# Nanobody variants against a DUF6966 domain-containing protein

The target is a DUF6966 domain-containing protein from Gammaproteobacteria.

Target sequence: MYENIRVQLTEMISLLEDEKSDWWVKHFKRALSAFDSNEFLNCANIIMAGSGGIGSLNDLVLGQSTNAKGEFCWKANADELNQKYKHLLGELYAFSKSVQKGS

Starting nanobody, numbered sequentially along the chain: EVQLVESGGRLVRTGGSLRLSCAASGFTFSNYHMGWFRQAPGKEREVVAAILAGTGIAWHADFVKGRFTISRDNAKNTVYLQMNSLKPEDTAVYYCAAEDPRDDENGPAYWGQGTQVTVSS

Computed backbone of the complex, before any changes:
Amino acid sequence: MYENIRVQLTEMISLLEDEKSDWWVKHFKRALSAFDSNEFLNCANIIMAGSGGIGSLNDLVLGQSTNAKGEFCWKANADELNQKYKHLLGELYAFSKSVQKGS
Amino acid sequence: EVQLVESGGRLVRTGGSLRLSCAASGFTFSNYHMGWFRQAPGKEREVVAAILAGTGIAWHADFVKGRFTISRDNAKNTVYLQMNSLKPEDTAVYYCAAEDPRDDENGPAYWGQGTQVTVSS
């Protein structure tokens, strides 16, 4: 069914919480709430509402930081963070498009 | 010996375009995050764009989004900055920098000498 999708939603929320992306945390919590209510089309619509261009989920980059001197830097795990983010987003988009197509 | 050599900076008119290049040597280029920074007279140096070593994901500062694009070519040990829709506010010395991804929050390890970009009205 959609067993892995709930896991991926909770993993996305945890990742974004750790990265302090509060607006997107709330976004995916709304999607998870719809999922838990078996409102899969609504869940899909919420997820896809975040897609797009500048400022969207497709534009989000994780792992930025500022060192003690105030200089831009990357967290040591920045590549792994973004690899995990892109993977989760891709899976959630595939689910969402499949649900939207089937409706 | 590590070297980062920027090129391509010049005088251009407002609305113009410019492509900066940074040739790297003396380290394993593909293992380093690369970035472009700029410093205008009397201002602090600021990050413009950065590109990750592993994933190749590019990040751009808000003040250049939609106008500038960072890219890298690991086969040529070169990082680029494509600059479109240039404004007088973009006038600065542009620096190429390399950051070791294993060093948590240490910042760039290597810097280039800079290339001057001047945007006239």

All structures and binding effects here are computed predictions that only experiments could confirm.

## Mutant 1

Changing the binder's histidine 33 to valine, tryptophan 59 to asparagine and glutamate 105 to histidine is predicted to be very harmful. In the starting design, His33 rests on target Trp74, Trp59 covers target Val61, Gln64, Phe72 and Trp74, and Glu105 is peripheral. The mutant has no reliable modelled placement. Removing rings from a hydrophobic patch is a plausible cause, though no mutation is isolated.

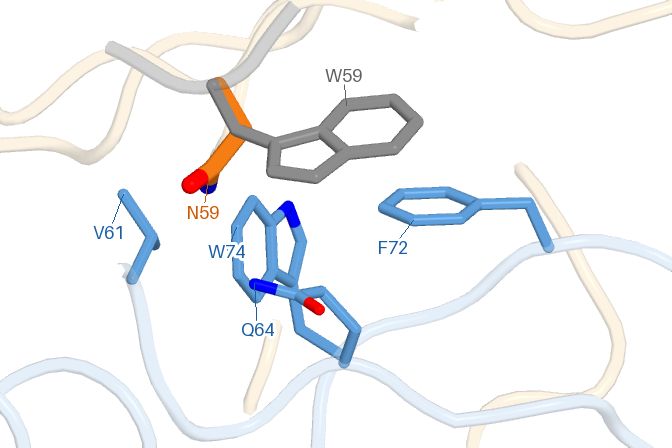
Tryptophan 59 (gray) to asparagine (orange), overlaid on the earlier pose, with target Val61, Gln64, Phe72 and Trp74 in blue. In every panel, a dashed line is a polar contact in that particular model; the description keeps to bonds found in a majority of the models.

## Mutant 2

Leucine 52 to tyrosine is predicted to do great harm. This CDR2 leucine sits against target Trp74, Ala78 and Asp79. The tyrosine mutant cannot be placed with confidence, perhaps because a rigid, larger ring does not fit there.

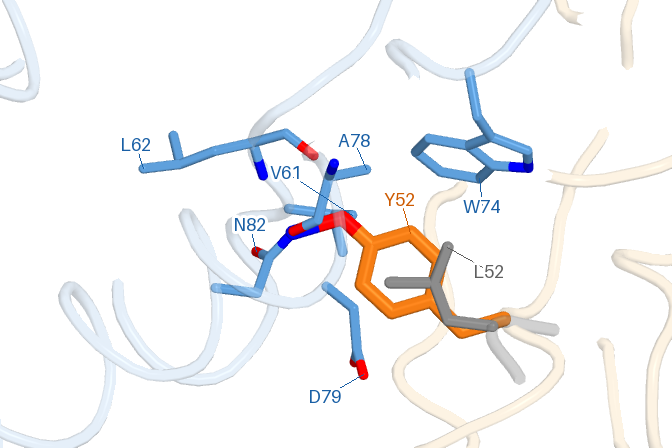
Leucine 52 to tyrosine, near target Trp74, Ala78, Asp79 and Asn82.

## Mutant 3

Glutamate 99 to glutamine is predicted to be helpful, making this mutant the current lead. Both versions of this CDR3 residue contact target Cys73 and Trp74 and hydrogen-bond to the Trp74 backbone, so the contacts do not explain the gain. A neutral amide may be easier to bury than a carboxylate.

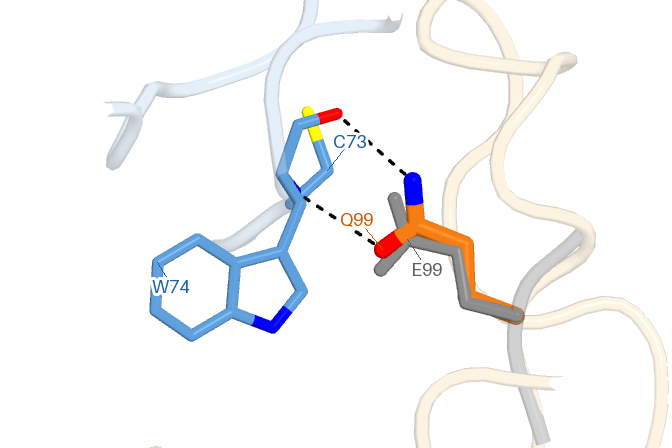
Glutamate 99 to glutamine, beside target Cys73 and Trp74.

## Mutant 4

Together, leucine 52 to proline, alanine 53 to serine and aspartate 100 to serine are predicted to be very harmful. In the current lead, Leu52 lies against target Trp74, Ala78 and Asp79, Ala53 only grazes Asp79, and Asp100 has no lasting target contact. No trustworthy complex emerges. Proline could distort CDR2, but either serine may also contribute.

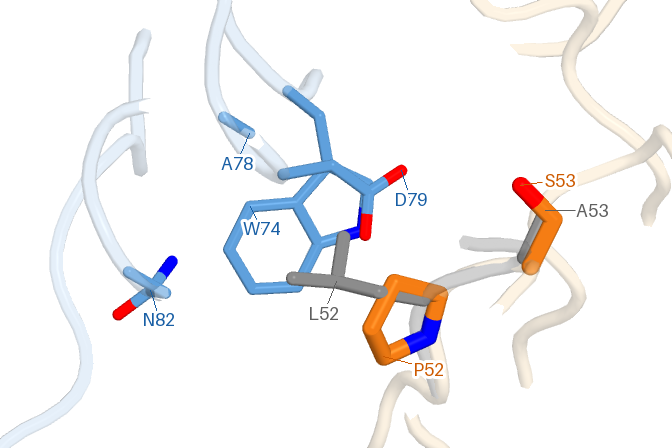
Leucine 52 to proline and alanine 53 to serine, overlaid on the earlier pose, with target Trp74, Ala78 and Asp79.

## Mutant 5

Isoleucine 57 to phenylalanine, glutamine 99 to methionine and asparagine 106 to tyrosine are predicted to be harmful in combination. Phe57 keeps isoleucine's contacts with target Val61, Asn82 and Lys86, and position 106 stays peripheral. Met99 touches target Phe72 and Trp74 but lacks glutamine's hydrogen bond to the Trp74 backbone. Hydrogen bonds from binder Trp59 to target Gln64 and binder Asp104 to target Ala76 also disappear, so lost polar contacts may explain the decline.

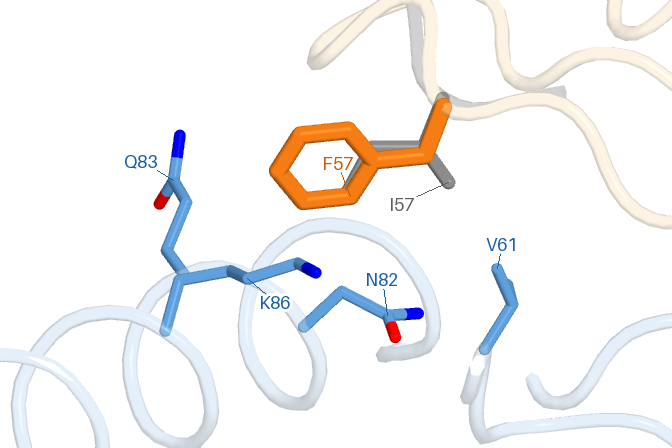
Isoleucine 57 to phenylalanine, with target Val61, Asn82, Gln83 and Lys86.

## Mutant 6

Proline 108 to phenylalanine is helpful in the prediction and joins Gln99 in the current lead. Where proline only brushes target Phe72, the new ring lies against Phe72, Cys73 and Trp74, probably extending the aromatic core of the interface. Binder Glu105 gains a main-chain hydrogen bond with target Ala68, while Gln99 gives up its contact with target Cys73.

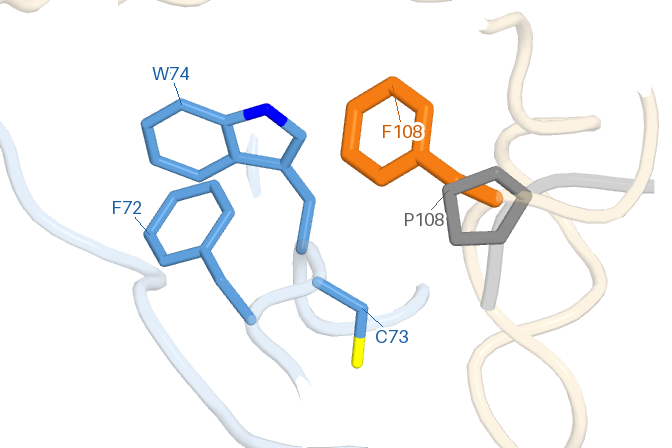
Proline 108 to phenylalanine, beside target Phe72, Cys73 and Trp74.

## Mutant 7

For leucine 52 to methionine, glycine 54 to lysine and glutamine 99 to tyrosine, the predicted effect is very harmful. Each new residue adds packing on the target: Met52 on Asp79 and Asn82, Lys54 on Asp79, and Tyr99 on Cys73. However, binder Arg45 loses its salt bridge with target Glu71, Asp104 loses its hydrogen bond to target Ala76, and Glu105 switches from target Ala68 to Asn67. The added bulk may shift the binder.

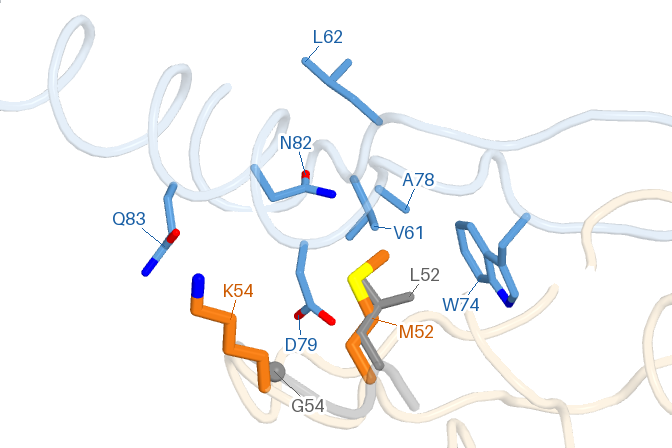
Leucine 52 to methionine and glycine 54 to lysine, with target Trp74, Ala78, Asp79 and Asn82.

## Mutant 8

Glycine 54 to serine, aspartate 104 to serine and glutamate 105 to leucine are predicted to be harmless but bring no gain, so the current lead stays. Positions 54 and 105 still bond to target Asp79 and Ala68, respectively, through their backbones. Ser104 keeps touching target Lys75 but lets go of Ala76, with no evident net cost.

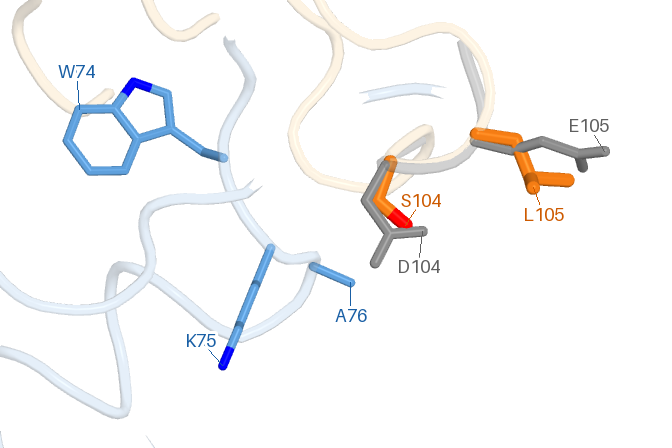
Aspartate 104 to serine and glutamate 105 to leucine, near target Trp74, Lys75 and Ala76.

## Mutant 9

Tryptophan 59 to tyrosine is predicted to be neutral and is not kept. Tyrosine loses target Val61 but still covers Gln64, Phe72 and Trp74. Binder Ala50 gains contact with target Phe72, while Glu105 loses its bond to target Ala68. A smaller aromatic ring appears sufficient here.

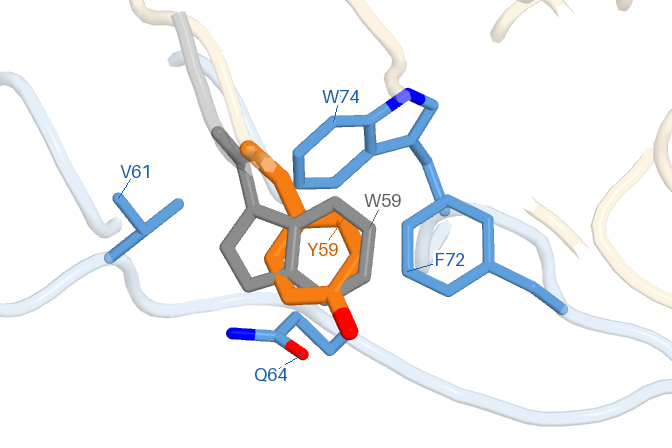
Tryptophan 59 to tyrosine, with target Val61, Gln64, Phe72 and Trp74.

## Mutant 10

Combining isoleucine 57 to valine, tryptophan 59 to proline and glutamine 99 to tyrosine is predicted to be severely harmful. The original residues span target Val61, Gln64, Phe72, Trp74, Asn82 and Lys86, and the mutant finds no dependable binding position. As in mutant 1, losing the ring at position 59 is a likely but unisolated cause.

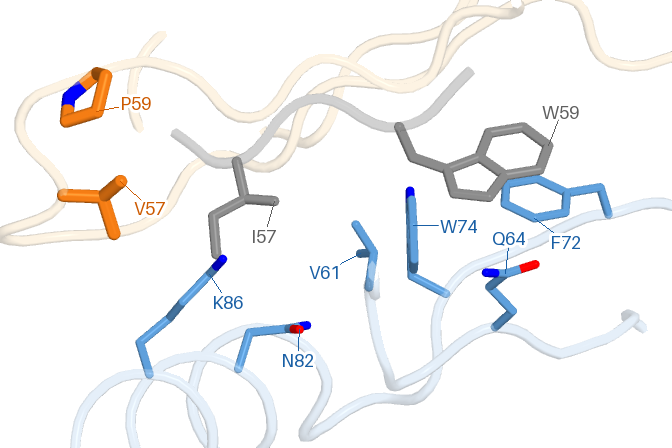
Tryptophan 59 to proline and isoleucine 57 to valine, overlaid on the earlier pose, with target Val61, Phe72, Trp74 and Lys86.

## Mutant 11

Glycine 54 to arginine is computed to be harmless, leaving the current lead unchanged. The backbone hydrogen bond to target Asp79 persists, and arginine leans on that residue without forming a salt bridge. As with serine, the backbone seems to do the work.

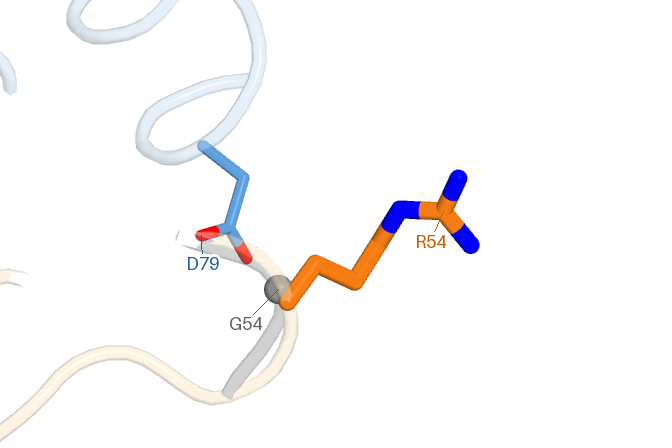
Glycine 54 to arginine, beside target Asp79.

## Mutant 12

With alanine 50 to phenylalanine, the prediction is very harmful. Alanine touches target Trp74, and the new ring also reaches Phe72. Yet binder Val47 and Trp59 both lose target Phe72, and binder Arg45 loses its salt bridge with target Glu71. The ring probably crowds out its neighbors.

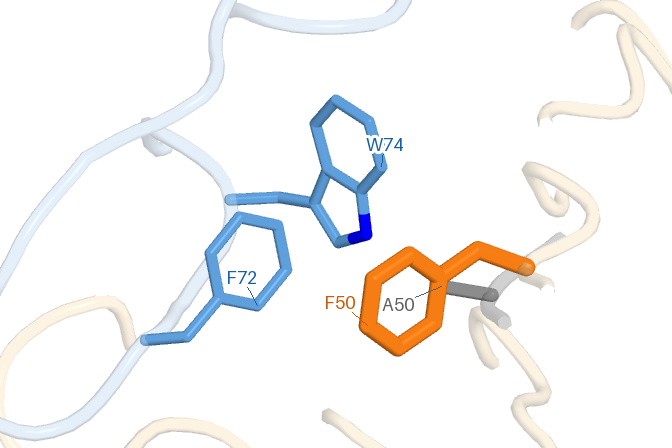
Alanine 50 to phenylalanine, with target Phe72 and Trp74.

## Mutant 13

Proline 101 to serine, aspartate 104 to glutamate and asparagine 106 to threonine are predicted to be helpful, and all three enter the current lead. Glu104 retains aspartate's contacts with target Lys75 and Ala76 and, being one carbon longer, also hydrogen-bonds to target Ser65. Ser101 remains marginal, Thr106 keeps a backbone bond to target Asn67, and the binder's Arg45 salt bridge is lost. The longer reach may explain the gain, but it is not tested alone.

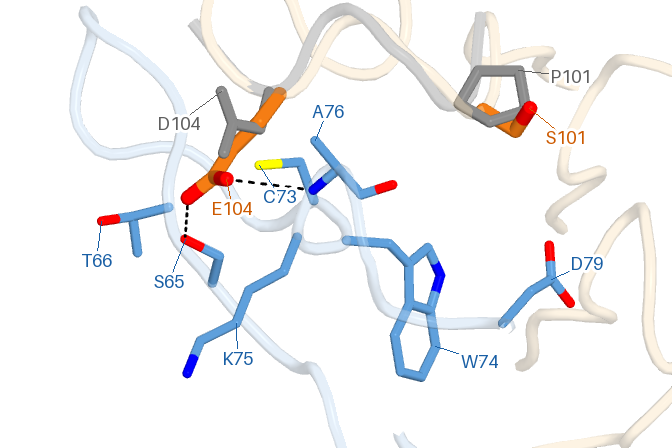
Aspartate 104 to glutamate and proline 101 to serine, near target Ser65, Lys75, Ala76 and Asp79.

## Mutant 14

Glutamate 104 to phenylalanine, glycine 107 to tyrosine and phenylalanine 108 to aspartate are predicted to be highly harmful. Phe104 touches target Ala76 but cannot make glutamate's hydrogen bonds. Asp108 leaves target Phe72, Cys73 and Trp74, a surface ill-suited to a charge, and binder positions 105 and 106 lose their backbone bonds. New packing, including Tyr107 on target Cys73 and Ala76, apparently fails to compensate.

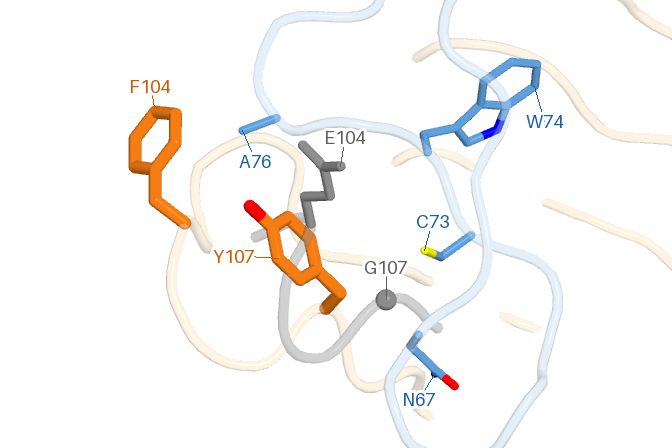
Glutamate 104 to phenylalanine and glycine 107 to tyrosine, with the old binder overlaid on the new pose, near target Asn67, Cys73, Trp74 and Ala76.

## Mutant 15

Shortening glutamate 105 to aspartate is predicted to be harmless, with no benefit to carry forward. Both residues hydrogen-bond to target Ala68 backbone to backbone, which probably makes side-chain length unimportant.

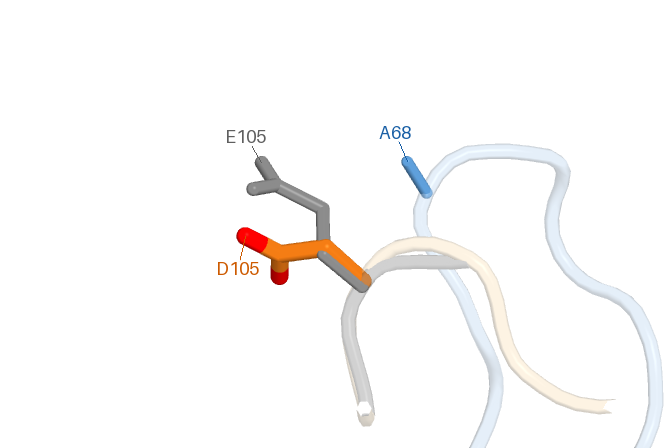
Glutamate 105 to aspartate, beside target Ala68.

## Mutant 16

On its own, leucine 52 to proline is predicted to be very harmful. Proline keeps target Trp74 but loses Ala78. Binder Gly54 and Thr55 each lose a hydrogen bond to target Asp79, and Thr55 comes away from target Gln83. This suggests that proline reshapes CDR2, which could also account for mutant 4.

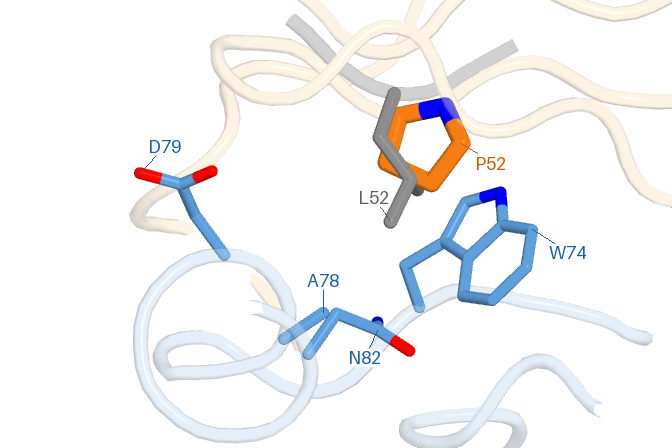
Leucine 52 to proline, with target Trp74, Ala78, Asp79 and Asn82.

## The best design

Mutant 13 is the best overall and is predicted to be far better than the start. It carries glutamate 99 to glutamine, proline 101 to serine, aspartate 104 to glutamate, asparagine 106 to threonine and proline 108 to phenylalanine, all in CDR3.

Final sequence: EVQLVESGGRLVRTGGSLRLSCAASGFTFSNYHMGWFRQAPGKEREVVAAILAGTGIAWHADFVKGRFTISRDNAKNTVYLQMNSLKPEDTAVYYCAAQDSRDEETGFAYWGQGTQVTVSS

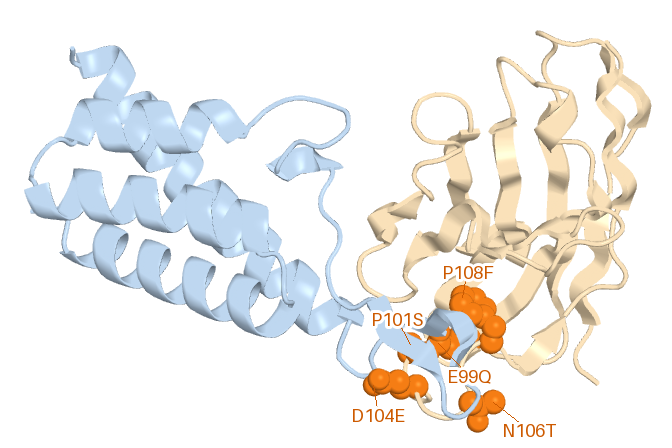
The final complex, with the target pale blue, the binder pale orange and side chains that differ from the start as orange spheres.

## What this target wants from a binder

The predictions favor close packing around target Phe72 and Trp74. The binder supplies it with phenylalanine at 108, tryptophan or tyrosine at 59, leucine at 52 and a small alanine at 50, supported by His33 and Val47. At 99, they favor neutral glutamine bonded to the target's Trp74 backbone.

Around this core, binder Thr55 bonds to target Asp79, Ile57 covers target Val61, Asn82 and Lys86, and Lys65 pairs with target Asp59, though none is varied alone. Glutamate at 104, reaching target Ser65 and Ala76, is favored together with binder Ser101 and Thr106. Positions 54 and 105 bond through their backbones and accept several side chains.

The predictions argue against proline or tyrosine at 52 and a bulky ring at 50. They also disfavor the combinations that remove the aromatic ring at 59 or 108, or that add packing at the expense of existing hydrogen bonds.